# Reshaping a minibinder against a Thermincola rubrerythrin domain

The surface this binder covers is built from helices. Leucine, valine, isoleucine and alanine side chains lie among polar amides, acidic groups and a cluster of arginines. It belongs to a rubrerythrin diiron-binding domain-containing protein from Thermincola, and its partner here is a 94-residue minibinder. Every structure and binding effect described below is computed rather than measured.

Target sequence: MSFIEDLTSCLQEENNAVIDYLHLAANAPDEVSRRVILRISREKQRHADFLAWLLEGCEKSCAKAQDEDKQDKNARPRSRVQRTLKK

Starting binder: MLSELGKRLLENAIEKWKKLPPEKRAEIFVVPVGPYPIIAFFGPDKDLEELLSELPETVDPEILAIIREVYEEYKEEGLSPDEFLERLIEALSQ

Backbone model:
Amino acid sequence: MSFIEDLTSCLQEENNAVIDYLHLAANAPDEVSRRVILRISREKQRHADFLAWLLEGCEKSCAKAQDEDKQDKNARPRSRVQRTLKK
Amino acid sequence: MLSELGKRLLENAIEKWKKLPPEKRAEIFVVPVGPYPIIAFFGPDKDLEELLSELPETVDPEILAIIREVYEEYKEEGLSPDEFLERLIEALSQ
């Protein structure tokens, strides 16, 4: 799936960014720069968290939607609950 | 537990991290969030509880317990960052 593959690539890039900013912070010329860069690295960590959560939810939803589309080829359930309930 | 995709993501992150010179390799943690890994790290105070408070609330408490145990070994034995990470990944794969 292209979207899930793209999300996976984004998660990989965010995880890589955490590492890259940690390396950058280690080379910072002063304490203020180091702290700012570490803050950026923490933001990438939070992005990775959101992407992992989103990825899990999207995979479940996409799989269900595809199965439901195929499943609809059978006779639809005879749901009398949809007898156009009137107030 | 990491999925097959999650394991590949972890391998990619480790490969990148290992490209750093050894003296520049940061102390990193791997934290499973469901089937996917995230990379975490200590703040300036190197406080484990502060680190754990930054993790998503959805992290399995059993995972947190494993991280605590391996971290205590790391501190007590004076492991290198590489040795710590290897032990952590092995413990999380159980």

Each mutant is built on the parent, the best design so far. Replacements are always in the binder, and target residues are identified as such.

## Ile38→Val

With the parent as the baseline, Ile38→Val sharply lowers predicted affinity. Ile38, on the second strand, rests against target Ala48 and Asp49. Valine, one carbon shorter, only grazes target Gln45 and Asp49. The binder shifts, and its Trp17, Ala26 and Val33 lose contacts while others form, suggesting that isoleucine helps seat the whole molecule.

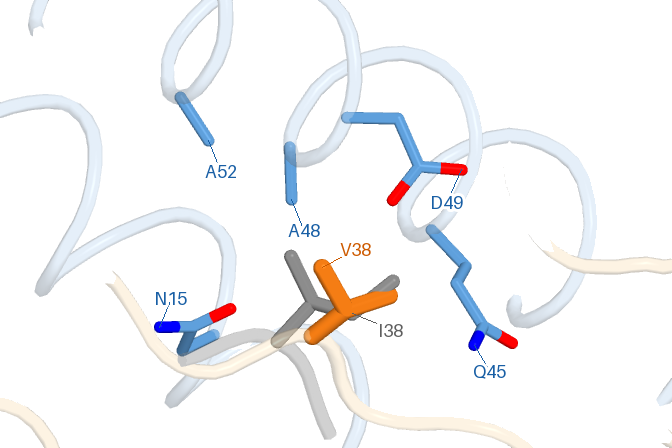
Ile38→Val, with the old side chain in gray, the new one in orange, and target residues including Gln45, Ala48 and Asp49 in blue. In every panel, a dashed line is a polar contact in that particular model; some don't hold up in repeat predictions, and the text doesn't count them.

## Leu5→Ala

The thing to know about Leu5→Ala is that it strengthens the predicted interaction. Leu5, in the first helix, touches target Thr8, whereas alanine has no lasting partner. Elsewhere some packing is lost, but binder Ala40 and Pro56 reach target Gln45 and Trp53, and binder Thr58 hydrogen-bonds to target Glu56. Trimming the side chain may let the binder settle differently. This mutant becomes the parent.

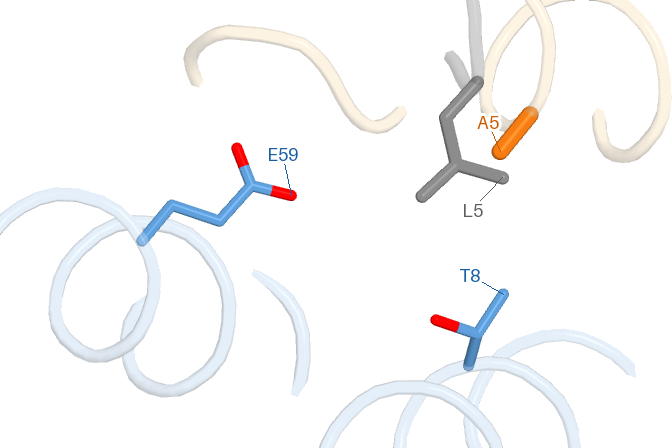
Leu5→Ala with target Thr8 and Glu59.

## Phe41→Val and Pro56→Tyr

Put simply, Phe41→Val with Pro56→Tyr is predicted to make this binder stick more tightly. In the loop after the second strand, valine keeps phenylalanine's packing against target Val18, Leu22 and Arg42 but not Ser41, and the backbone hydrogen bond moves from target Arg42 to Gln45. Tyr56, in the second helix, gives up proline's contacts with target Asp49 and Trp53.

Meanwhile, binder Pro44 engages target Arg34 and Arg35, and binder Asp45 forms a salt bridge with the latter. That extension may explain the gain, though neither replacement can be credited alone. Both are carried forward.

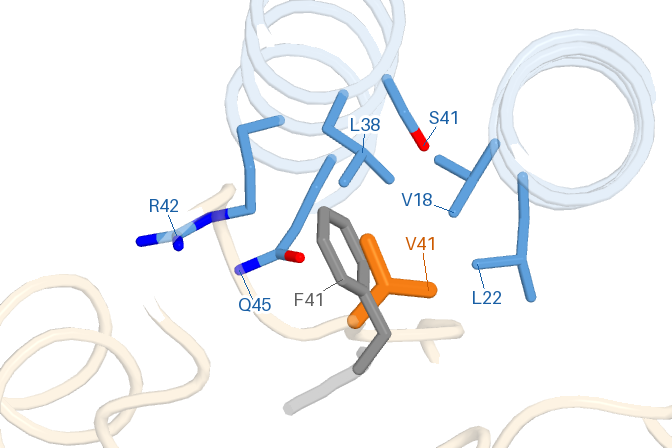
Phe41→Val with target Val18, Leu22, Ser41, Arg42 and Gln45.

## Ala40→Tyr

Against the new parent, Ala40→Tyr greatly lowers computed affinity. Either side chain at this strand position touches target Gln45, but the mutant loses packing on target Val18 and salt bridges to target Arg42 and Arg46. The large ring seems to disturb its surroundings without finding a new partner.

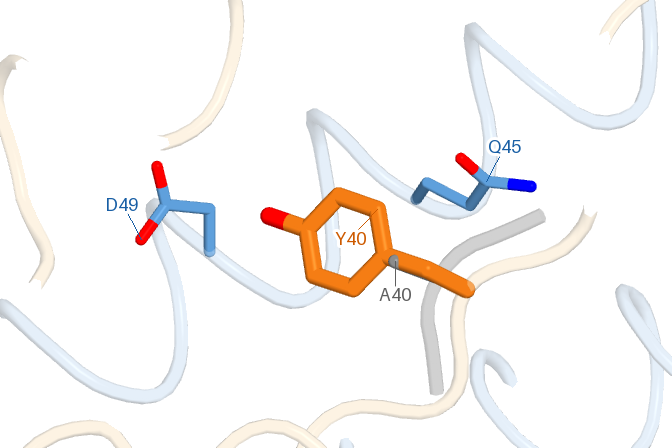
Ala40→Tyr with target Gln45 and Asp49.

## Tyr36→Met

What matters about Tyr36→Met is that it severely weakens the modelled interaction. On the second strand, Tyr36 lies against target Leu11, Ala52, Leu55 and Glu59, hydrogen-bonding to the glutamate. With methionine, the binder cannot be placed reliably. A flexible chain probably substitutes poorly for a broad ring bearing a hydrogen-bond donor.

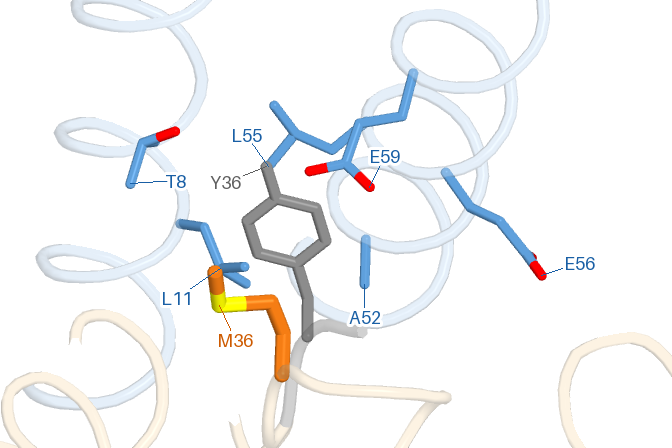
Tyr36→Met laid onto the parent's pose, with target Leu11, Ala52, Leu55 and Glu59.

## Leu51→Phe

In short, Leu51→Phe is expected to make the binder hold much less tightly. Leu51, in the second helix, only brushes target Arg42 and Gln45, and phenylalanine brushes just the glutamine. Binder Val41, Pro44 and Glu50 all lose contacts, so the cost may come indirectly from accommodating the ring.

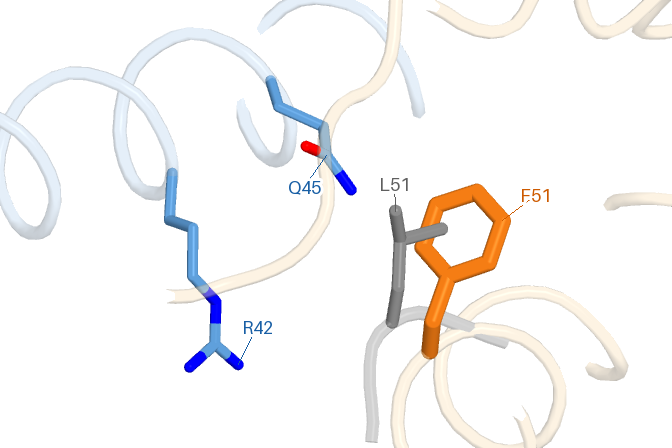
Leu51→Phe with target Arg42 and Gln45.

## Glu54→Lys

Relative to the parent, Glu54→Lys keeps predicted affinity near baseline. Glu54, in the second helix, forms salt bridges with target Arg42 and Arg46, while lysine makes only glancing contacts. The contacts do not explain why a charge reversal costs so little, although exposed salt bridges often contribute modestly because water competes for the charges. The parent keeps glutamate.

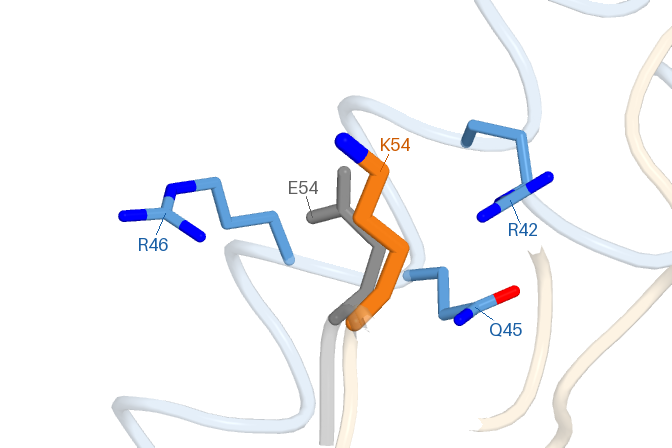
Glu54→Lys with target Arg42, Gln45 and Arg46.

## Ile39→Tyr and Glu54→Met

The point about Ile39→Tyr with Glu54→Met is that the pair greatly weakens the predicted interaction. Ile39, on the second strand, packs against target Asn15, Val18 and Ile19, and its backbone hydrogen-bonds to that asparagine. Methionine cannot keep Glu54's salt bridges, and the mutant has no dependable placement. Since position 54 tolerates lysine, crowding by Tyr39 is the likelier cause, though it is not tested alone.

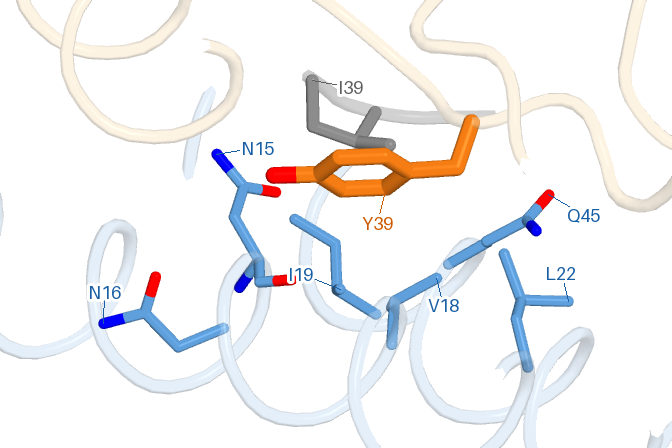
Ile39→Tyr with target Asn15, Val18 and Ile19.

## Ala13→Ser and Lys16→Arg

Put simply, Ala13→Ser with Lys16→Arg leaves the modelled binder sticking about as before. Both sit in the first helix. Serine, like alanine, only skims target Asn16 and Ile19, while arginine preserves lysine's salt bridge to target Asp20. Keeping one side chain small and the other positive apparently suffices. Neither is carried forward.

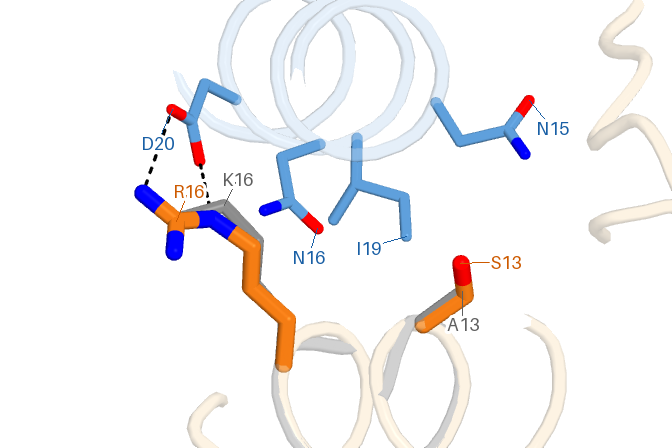
Ala13→Ser and Lys16→Arg, with the parent laid onto the new pose, beside target Asn15, Asn16, Ile19 and Asp20.

## Lys16→Tyr and Val41→Phe

With the parent as the baseline, Lys16→Tyr with Val41→Phe lowers predicted affinity steeply. Tyrosine keeps lysine's packing but trades the salt bridge to target Asp20 for a hydrogen bond. Phe41 regains target Ser41, while binder Pro44, Asp45 and Glu50 lose polar links to the target's arginines. The missing charge, the altered loop or both could be responsible.

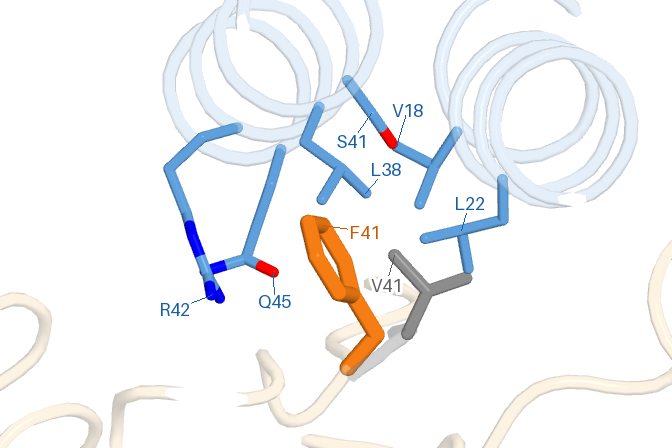
Val41→Phe with target Val18, Leu22, Ser41, Arg42 and Gln45.

## Lys16→Phe

The thing to know about Lys16→Phe is that it drastically weakens the computed interaction. Lysine lies along target Asn16 and Ile19 and pairs its charge with target Asp20. Phenylalanine offers that carboxylate no polar partner, and no trustworthy pose emerges. This single replacement supports the idea that positive charge matters here.

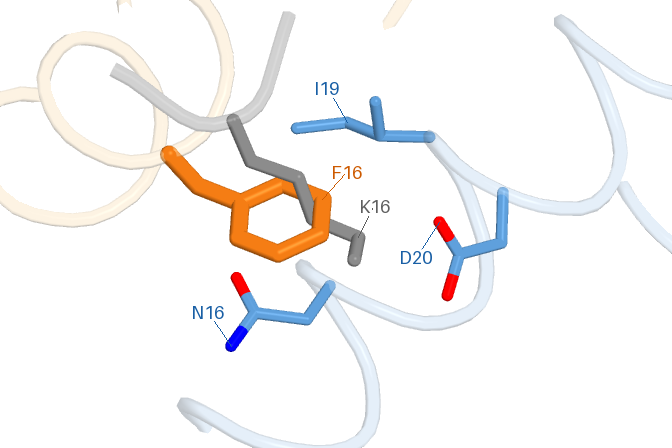
Lys16→Phe with target Asn16, Ile19 and Asp20.

## Lys16→Arg and Glu54→Tyr

In plain terms, Lys16→Arg with Glu54→Tyr is predicted to leave the binder's grip much the same. Arginine again maintains the salt bridge to target Asp20. Tyr54 lies against target Arg42 and Arg46 in place of pairing with their charges, further evidence that glutamate is dispensable there. The parent stays unchanged.

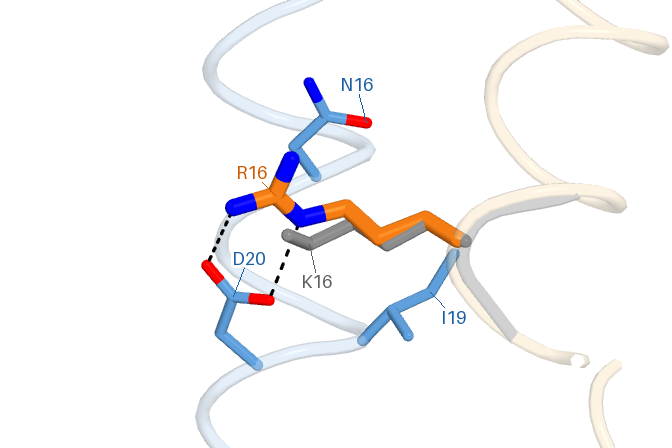
Lys16→Arg with target Asn16, Ile19 and Asp20.

## Leu9→His and Tyr36→Leu

Compared with the parent, Leu9→His with Tyr36→Leu greatly reduces expected affinity. Leu9, in the first helix, covers target Thr8, Leu11 and Gln12, sharing the leucine with binder Tyr36. Histidine brings polarity to this patch, and Leu36 lacks the ring and the hydroxyl that bonds to target Glu59. Either could hurt, and the mutant's position is too uncertain to reveal new contacts.

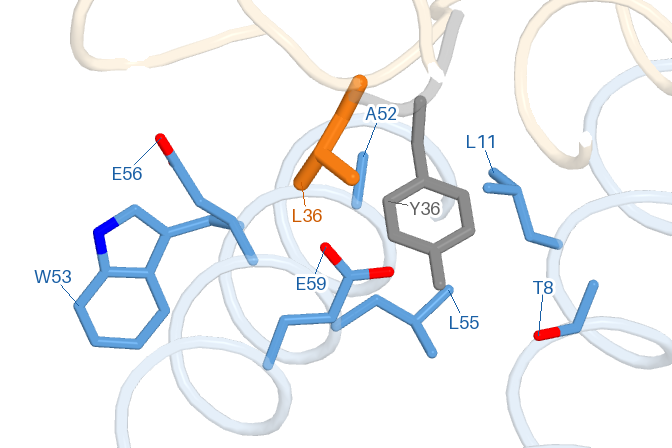
Tyr36→Leu laid onto the parent's pose, with target Leu11, Ala52, Leu55 and Glu59.

## Glu54→Leu and Leu55→Phe

What matters about Glu54→Leu with Leu55→Phe is that they substantially weaken the predicted interaction. In the second helix, Leu54 gives up the salt bridges, while Phe55 presses against target Gln45 and Asp49, which Leu55 only grazes. Binder Ala26 and Pro44 lose contacts. Given the tolerance at position 54, suspicion falls on the added bulk at 55, without proof.

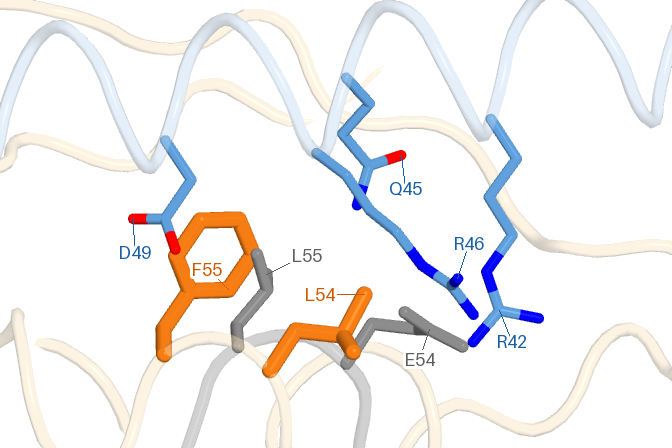
Glu54→Leu and Leu55→Phe with target Arg42, Gln45, Arg46 and Asp49.

## Leu9→Phe

Put simply, Leu9→Phe is predicted to make this binder stick far less tightly. The ring keeps target Gln12 and reaches target Asn15 but leaves target Thr8 and Leu11, and contacts rearrange along the first helix. Both side chains are hydrophobic, so shape is probably what counts.

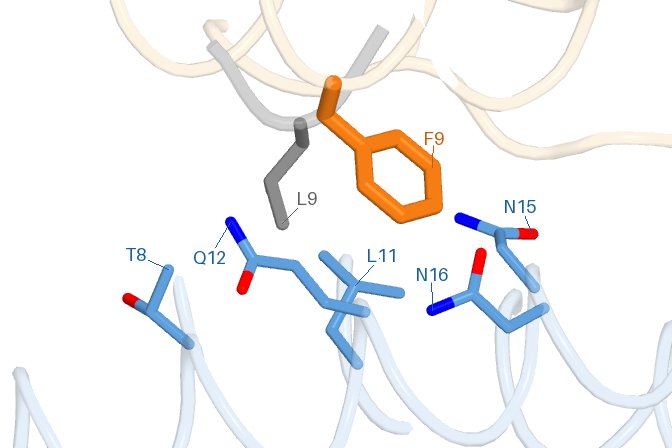
Leu9→Phe with target Thr8, Leu11, Gln12 and Asn15.

## Val41→Phe and Lys46→Glu

Against the parent, Val41→Phe with Lys46→Glu holds computed affinity around baseline. Phe41 adds packing on target Ser41 and Gln45. Loop residue Lys46 has no regular partner, but glutamate forms a salt bridge with target Arg42 as binder Glu50 loses its own. Binder Pro44 also loses its hydrogen bond, so gains and losses may cancel. Phenylalanine is tolerated in this setting, but neither replacement is kept.

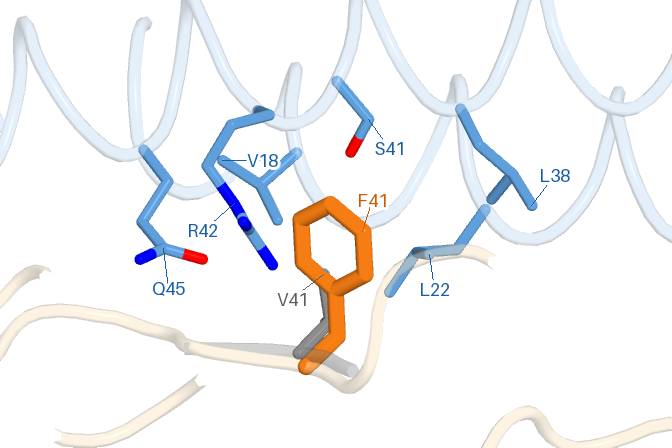
Val41→Phe, with the parent laid onto the new pose, beside target Val18, Leu22, Ser41, Arg42 and Gln45.

## Tyr36→Trp

The point about Tyr36→Trp is that it leaves the predicted interaction essentially alone. Tryptophan preserves tyrosine's packing and its hydrogen bond to target Glu59, and also touches target Thr8. Unlike methionine and leucine, it combines an aromatic face with a donor, which plausibly explains the tolerance. The parent retains tyrosine.

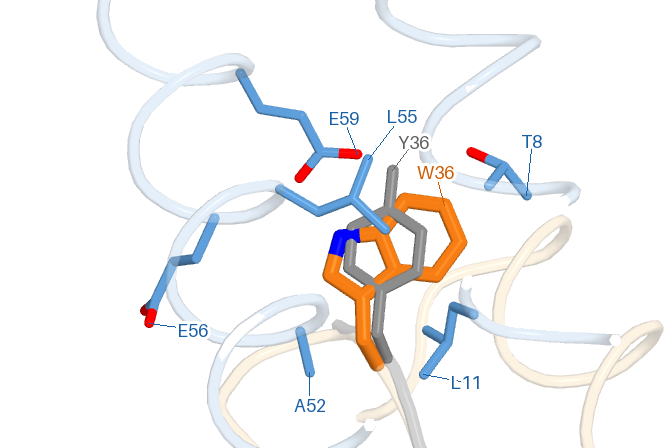
Tyr36→Trp with target Thr8, Leu11, Ala52, Leu55 and Glu59.

## Asn12→Arg and Glu27→Gln

In short, Asn12→Arg with Glu27→Gln is expected to loosen binding greatly. In the first helix, arginine still touches target Gln12 but lacks asparagine's hydrogen bond to target Asn16. Loop position 27 loses its faint contact with target Leu22. Binder Val41, Pro44 and Asp45 also lose contacts, suggesting a wider disturbance that cannot be assigned to either replacement.

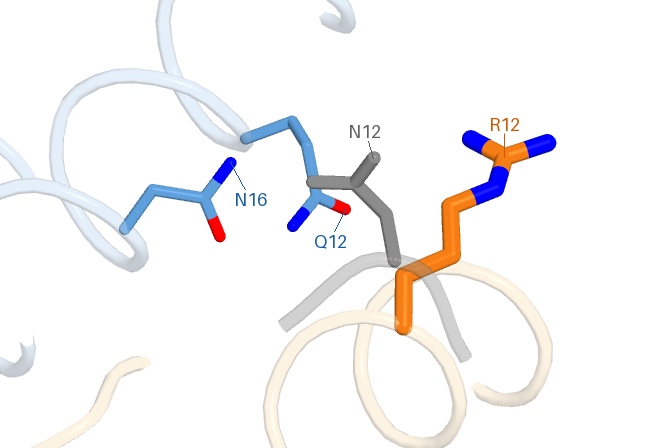
Asn12→Arg with target Gln12 and Asn16.

## Ile39→Met

With the parent as the baseline, Ile39→Met keeps predicted affinity roughly level. Methionine retains the packing and backbone hydrogen bond with target Asn15 but leaves target Val18 and Ile19. Binder Ile28 now reaches target Ile19 and Leu22, perhaps compensating. The parent keeps isoleucine.

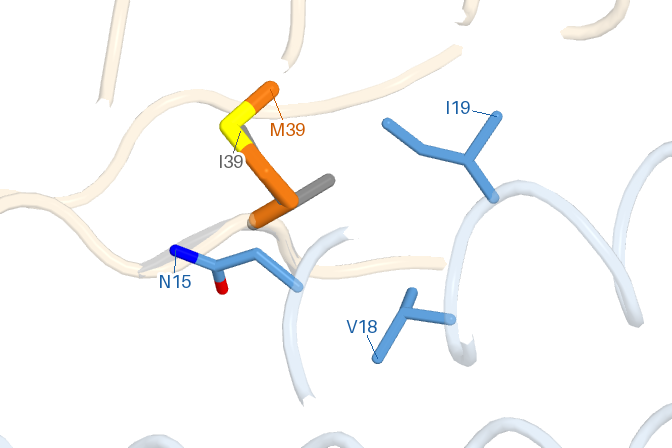
Ile39→Met with target Asn15, Val18 and Ile19.

## The resulting design

The best design overall carries Leu5→Ala, Phe41→Val and Pro56→Tyr. It is predicted to bind far better than the starting binder, and its interface is modelled with confidence.

Final binder: MLSEAGKRLLENAIEKWKKLPPEKRAEIFVVPVGPYPIIAVFGPDKDLEELLSELYETVDPEILAIIREVYEEYKEEGLSPDEFLERLIEALSQ

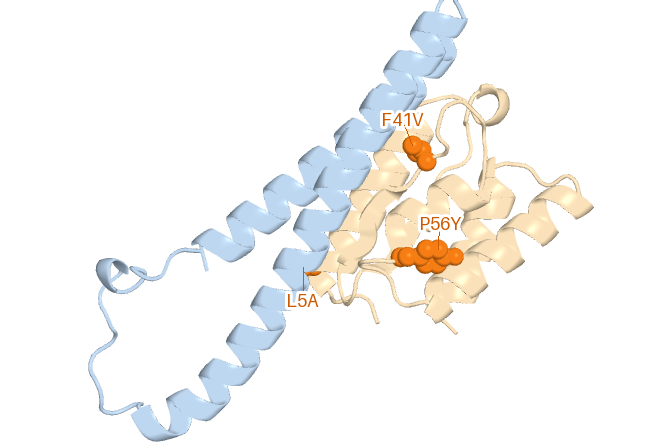
The whole final complex, with the target in pale blue, the binder in pale orange and side chains that differ from the start as orange spheres.

## What this target wants

The predictions favor a closely fitted second strand. Binder position 36 does best with an aromatic donor, tyrosine or tryptophan, covering target Leu11, Ala52 and Leu55 and bonding to target Glu59. Position 38 prefers isoleucine to valine, and position 40 alanine to tyrosine. Position 39 accepts isoleucine or methionine, with its backbone bonded to target Asn15.

On the binder's first helix, they favor alanine at 5, leucine at 9, and lysine or arginine at 16 opposite target Asp20. Keeping Asn12 is prudent, though that evidence comes from a paired replacement. Valine at 41 with tyrosine at 56 accompanies a loop that reaches target Arg34 and Arg35, while position 54 is permissive despite its salt bridges.

The predictions argue against losing the ring at 36 or the charge at 16, and against aromatic bulk at 9, 40 and 51, and probably at 39 and 55. A larger side chain can keep or add local contacts while the interface as a whole fares worse.